Scientist: The target is the putative type II restriction enzyme MjaVIP from Methanocaldococcus jannaschii, and the design is an 83-residue minibinder.

Target: MLHFGGFIMEINHISKILEKEREEYIRNKVEEYLKQGFSKDDAVNKANQSWRTYIGHRIQDVIYNLLKKFLKDSGLKVTTDKALNNRNLPEELDKVKRLIAINYGEYLFLPDADVIVYKVENNDIKIIAIISVKNSFRERRFETTYWKLKLKESPVTSHIKVFLATPDKDNEISYKCPNGKPKKMRIILEYELDGIYFLKEDFEETEKAKHFGKIVEDIIEISKKL

Starting design: SDLEKRAEILIEFAEYLIRLAEELLEEGRPKFAIEWLKMAVRFLQLALELARKNNLDELAERIEKLIERAKELIERAEKIKES

This is the structural model for those sequences.
Amino acid sequence: MLHFGGFIMEINHISKILEKEREEYIRNKVEEYLKQGFSKDDAVNKANQSWRTYIGHRIQDVIYNLLKKFLKDSGLKVTTDKALNNRNLPEELDKVKRLIAINYGEYLFLPDADVIVYKVENNDIKIIAIISVKNSFRERRFETTYWKLKLKESPVTSHIKVFLATPDKDNEISYKCPNGKPKKMRIILEYELDGIYFLKEDFEETEKAKHFGKIVEDIIEISKKL
Amino acid sequence: SDLEKRAEILIEFAEYLIRLAEELLEEGRPKFAIEWLKMAVRFLQLALELARKNNLDELAERIEKLIERAKELIERAEKIKES
């Protein structure tokens, strides 16, 4: 089926779009921080951190809007962890929040999920998947696998699929090592997660490691089994 | 029809990308805005192909107007980038 073939190709260019602006963004931010009185070294460090925050939020927003629009005709709804942390939740989102919360004794915490896909059937809410969005794996590289393991511990949440979406801009998990073996991080992420979806054209494809555009069909197929 | 639904989804996502680009222009980031607008035009071109294949003339006209708007925004962003 070619109804979304061109879509898959275009989405693979997201990481290239974001990288084209990195140098100018950082230069402008350094100038801004210098005007605020920071030292050159501090301004550079702050600018790089600003970029990482900015690009992470941009990727999450694009993915959220993409999934929301491309899943709606399949009866699937999409929300975010940010939306679930609002003080005045609609009843439907309050139910979604309660269904994914993890019990730590006296405390309930949300998994670190950027995007949540669910459906409503006969006033019941079923959580289909959570998608963690990571631009790079410099810090907290296995946080997503931790949340998958926690969700597996309860029969209420064990069905929830946990996906990683990434441009993998530094090629930390895209390719094999020179000796032909997969990188250790790739082995662990692929083993533990339900799928890895790349926002770029070139990477080592497997049954679980796919182009991001495939996530729409995969989520729809999963939702039919629930 | 399925082709009409697919075209509408592509249009809706392209409209989101156009709004994203407009926000970037307001933030003084025309180089970012241009790239997202180019992606929006590509999605609109895909939608236009579907509309024409299914002989949806009114939808095709609407898509053509959206493409023209997006291209006008690209031209404005190019001028801002050069200044």

How does the binder sit?

Colleague: Its first two helices lie against a helical face of the target. Binder Phe13, Trp36 and Phe43 cover a hydrophobic patch that includes target Phe7, Ile11, Ile14 and Phe70. Binder Glu12, Glu35 and Arg42 form salt bridges with target Lys72, Lys20 and Glu10, respectively. All structures and outcomes here are computed, so real binding may differ.

Scientist: Take the best design so far as the reference. What do the binder replacements K5H+L24Y+E35Q do?

Colleague: They are predicted to destabilize the complex greatly. Binder Lys5 and Leu24 only graze the target, whereas Glu35 pairs with target Lys20. Losing that charge may matter, but the variant has no reliable pose to show which replacement is responsible.

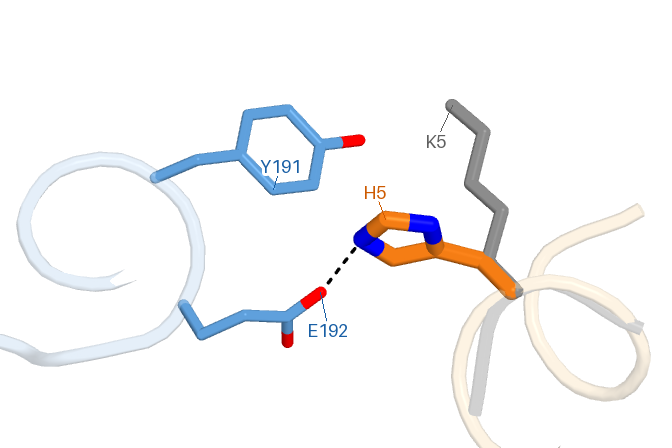
K5H near target Tyr191 and Glu192, with the old binder overlaid on the new pose, the old side chain gray, the new orange and target residues blue. In every panel, a dashed line is a polar contact in that particular model; the text counts only contacts that most of the models share.

Scientist: What about I9H+E12K+F43N?

Colleague: Slight destabilization is predicted. The pose shifts, and binder position 9 leaves target Phe70 for Lys72 and Asp73. The charge reversal at binder position 12 removes the bridge to target Lys72. Binder Asn43 hydrogen-bonds to target Glu10 and Lys69, perhaps partly compensating for the lost aromatic packing.

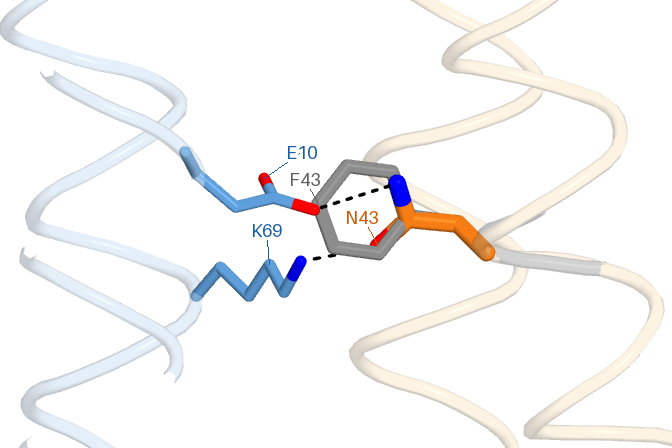
F43N with target Glu10 and Lys69, the old binder overlaid on the new pose.

Scientist: And I9M+E27Y?

Colleague: This pair is predicted to destabilize the complex severely. In the reference, binder Ile9 rests against target Phe70, while binder Glu27 has no lasting partner. The variant cannot be placed with confidence, so contacts leave the loss unexplained.

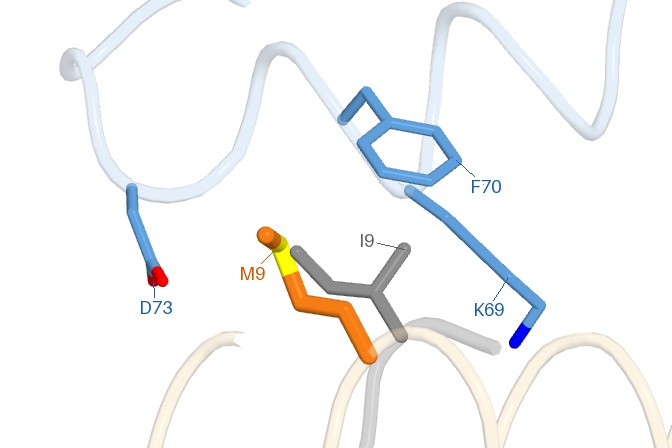
I9M with target Lys69, Phe70 and Asp73.

Scientist: How does I9Q+M39L+F43W+L46M fare?

Colleague: It is predicted to stabilize the complex and becomes the reference. Binder Gln9 stays against target Phe70, and its amide adds hydrogen bonds to that residue's backbone and to target Asp73. Binder Leu39 keeps target Ile17 and trades Ile14 for Glu10. The larger binder Trp43 reaches target Phe70, which binder Phe13 releases, and binder position 46 moves from target Gly6 to Phe7 and Glu10. No single replacement can take the credit.

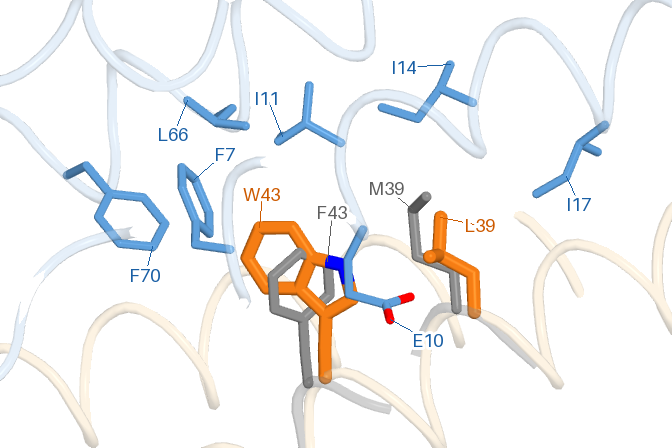
F43W and M39L with target Phe7, Glu10, Ile11, Ile14, Ile17 and Phe70.

Scientist: From there, what does K31Y+W43F do?

Colleague: The prediction is further stabilization, and both replacements carry forward. Binder position 31 gives up a salt bridge to target Glu24 and finds no steady substitute. Binder Phe43 holds target Phe7, Glu10 and Ile11, while binder Phe13 regains target Phe70. The smaller ring may let its neighbor settle better, though this step doesn't isolate it.

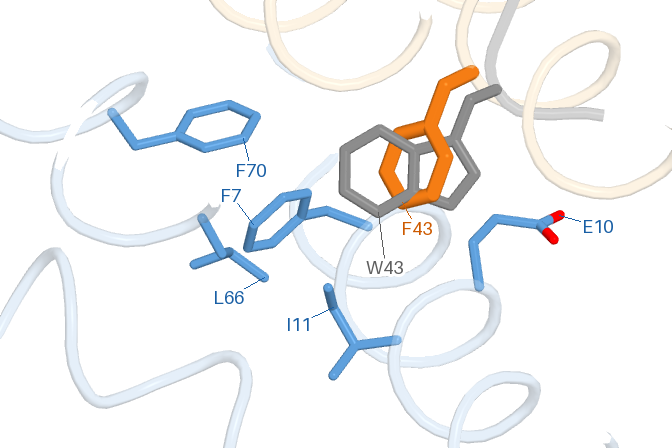
W43F with target Phe7, Glu10, Ile11, Leu66 and Phe70.

Scientist: And L24R alone?

Colleague: It is predicted to destabilize the complex greatly. Binder Leu24 lightly brushes target Tyr54 and Arg58, so an arginine there might be repelled by the latter. That is only an inference, since no dependable pose emerges.

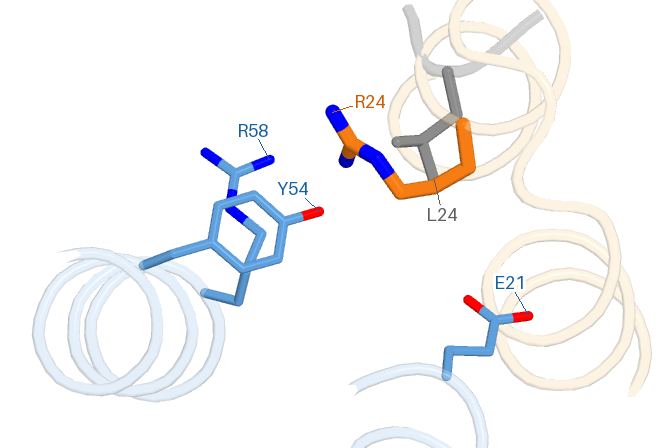
L24R with target Glu21, Tyr54 and Arg58.

Scientist: What happens with Y31K+F43Y?

Colleague: A large destabilization is predicted, even though binder Lys31 recovers the bridge to target Glu24. Binder Tyr43 hydrogen-bonds to the target backbone at Phe7 and Ile11 but loses the packing against Ile11, and binder Met46 leaves target Gly6. Burying a hydroxyl in this hydrophobic patch may cost more than those bonds return.

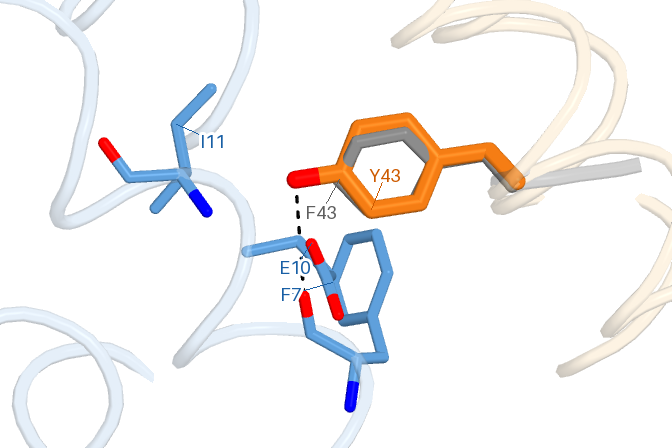
F43Y with target Phe7, Glu10 and Ile11.

Scientist: How about Q9K+Y31K?

Colleague: That is predicted to destabilize the complex slightly. Binder Lys9 still touches target Phe70 but exchanges glutamine's hydrogen bonds for a salt bridge to target Asp73. Binder Lys31 again pairs with target Glu24. Since this step shares Y31K with the previous one, F43Y probably accounts for the much larger loss there.

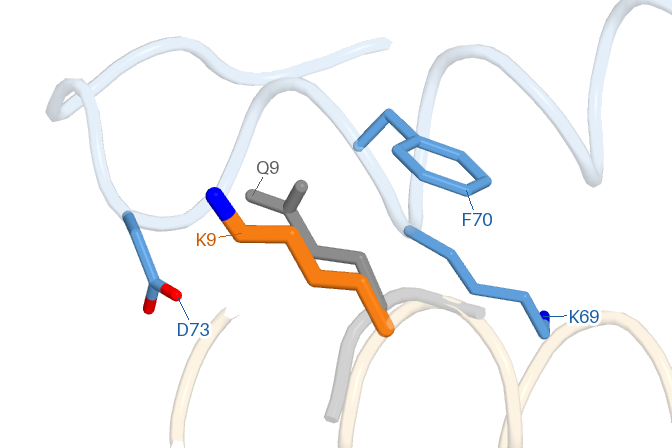
Q9K with target Lys69, Phe70 and Asp73.

Scientist: What comes of L24Y+F32I+K38E+E49Q?

Colleague: Together they are predicted to stabilize the complex, giving a new reference. Where leucine hardly reaches the target, binder Tyr24 hydrogen-bonds to target Glu21, Tyr54 and Arg58, a polar cluster suited to a hydroxyl that both donates and accepts. Binder Ile32 keeps target Glu21 and swaps Lys20 and Glu24 for Ile17, while binder Arg29 gains a bridge to target Glu24. Binder positions 38 and 49 have no steady partners before or after. L24Y also appears in the unfavorable first step, so any benefit seems to depend on the accompanying residues.

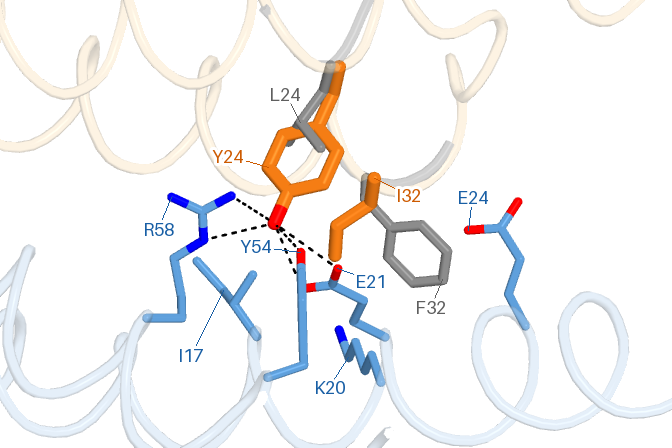
F32I and L24Y with target Ile17, Lys20, Glu21, Glu24, Tyr54 and Arg58.

Scientist: And Y31K+E38K+Q49E?

Colleague: Predicted stability is essentially unchanged, and the reference stays. None of these positions holds the target in either version. Because the replacements at 38 and 49 are undone without evident cost, the previous gain probably comes from L24Y, F32I or both.

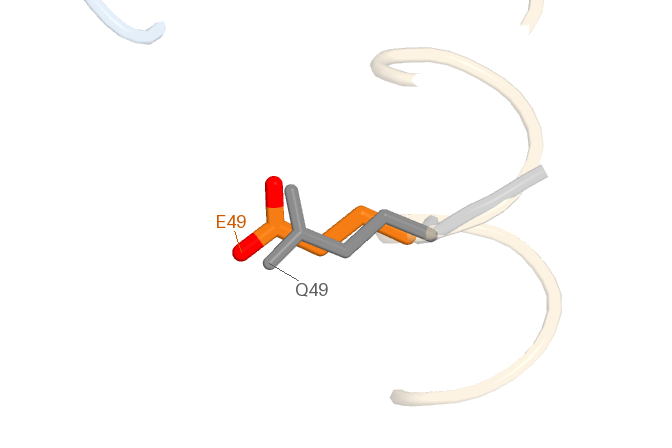
Q49E, with no target residue near enough to draw.

Scientist: What does R29F do?

Colleague: It is predicted to destabilize the complex. Arg29, in the binder's loop, forms salt bridges with target Glu21 and Glu24. Phenylalanine lies against target Glu24 and Asn28 but cannot pair with a charge, which likely explains the loss. Binder Ile32 also slips from target Ile17 to Lys20.

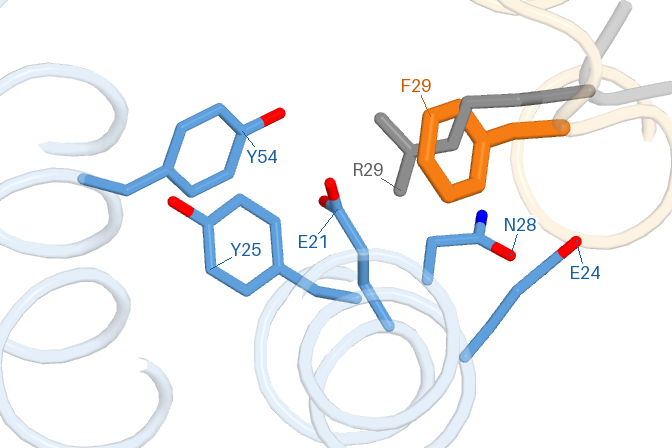
R29F with target Glu21, Glu24, Tyr25, Asn28 and Tyr54.

Scientist: And R29D?

Colleague: Here the predicted destabilization is large, and the binder's placement becomes uncertain. Aspartate would remove the same bridges and put a negative charge near the target's glutamates, plausibly explaining why it fares worse than neutral phenylalanine.

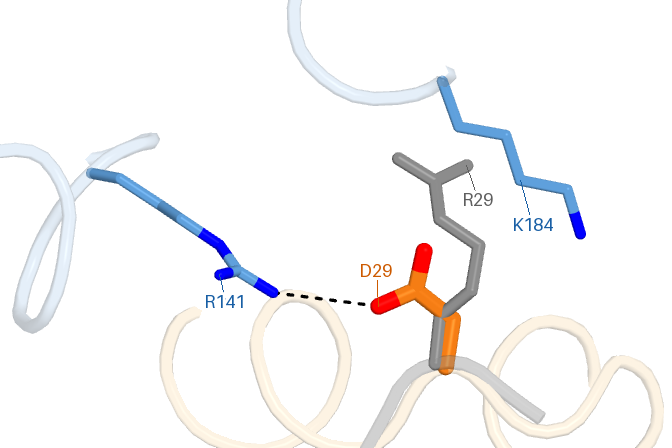
R29D near target Arg141 and Lys184, the old binder overlaid on the new pose.

Scientist: How does Y31K+Q49E+K53E compare?

Colleague: It is predicted neither to stabilize nor to destabilize the complex appreciably, so it isn't kept. Binder positions 31 and 49 still lack steady partners, and position 53 only skims target His3 with either charge. Elsewhere, binder Leu50 gains target His3, and binder Ile32 trades target Ile17 for Lys20.

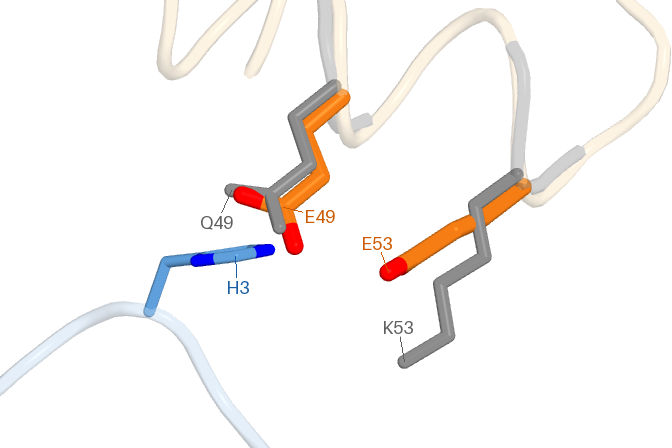
Q49E and K53E with target His3.

Scientist: What about Y31K+K53Q?

Colleague: The complex is predicted to be about as stable as with the reference, which remains. Binder position 31 stays free, and binder Gln53 is as marginal to target His3 as lysine. Binder Leu50 picks up that histidine, while binder Ile32 and Phe43 lose target Ile17 and Ile11, respectively, with no clear net effect.

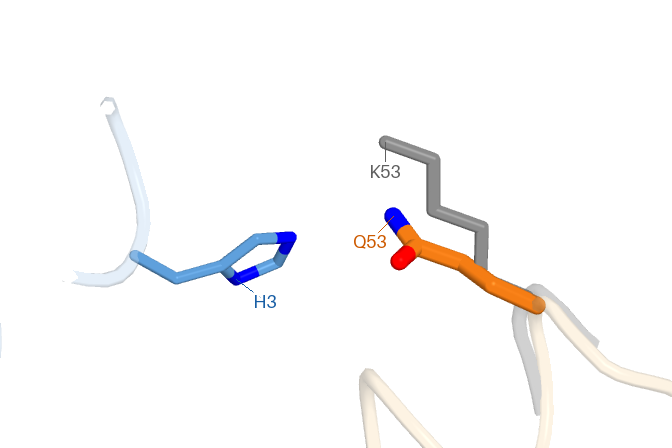
K53Q with target His3.

Scientist: Which design is best overall?

Colleague: The one from the ninth step, which differs from the start by I9Q+L24Y+K31Y+F32I+K38E+M39L+L46M+E49Q. Its complex is predicted to be far more stable than the starting one, with a confidently modelled interface.

Final design: SDLEKRAEQLIEFAEYLIRLAEEYLEEGRPYIAIEWLELAVRFLQMALQLARKNNLDELAERIEKLIERAKELIERAEKIKES

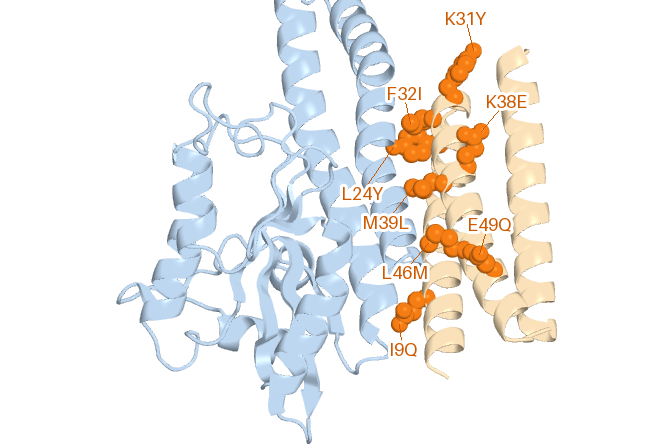
The final complex, with the target pale blue, the binder pale orange and side chains that differ from the start as orange spheres.

Scientist: So what does this target want from a binder?

Colleague: The predictions favor a hydrophobic center with well-matched polar edges. In the center, binder Phe13 covers target Leu66 and Phe70, binder Trp36 and Leu39 meet target Ile17, and binder Phe43 and Met46 meet target Phe7. Designs with phenylalanine at 43 fare better than those with tryptophan, asparagine or tyrosine, though other replacements always come along.

At the edges, the favored binder has a hydrogen-bonding glutamine at 9, and tyrosine at 24 together with isoleucine at 32. It keeps the salt bridges of its Glu12, Glu35 and Arg42. The clearest preference is for positively charged binder Arg29 facing target Glu21 and Glu24, while binder positions 31, 38, 49 and 53 appear tolerant. The predictions argue against arginine at binder position 24, phenylalanine or especially aspartate at 29, and probably a buried hydroxyl at 43.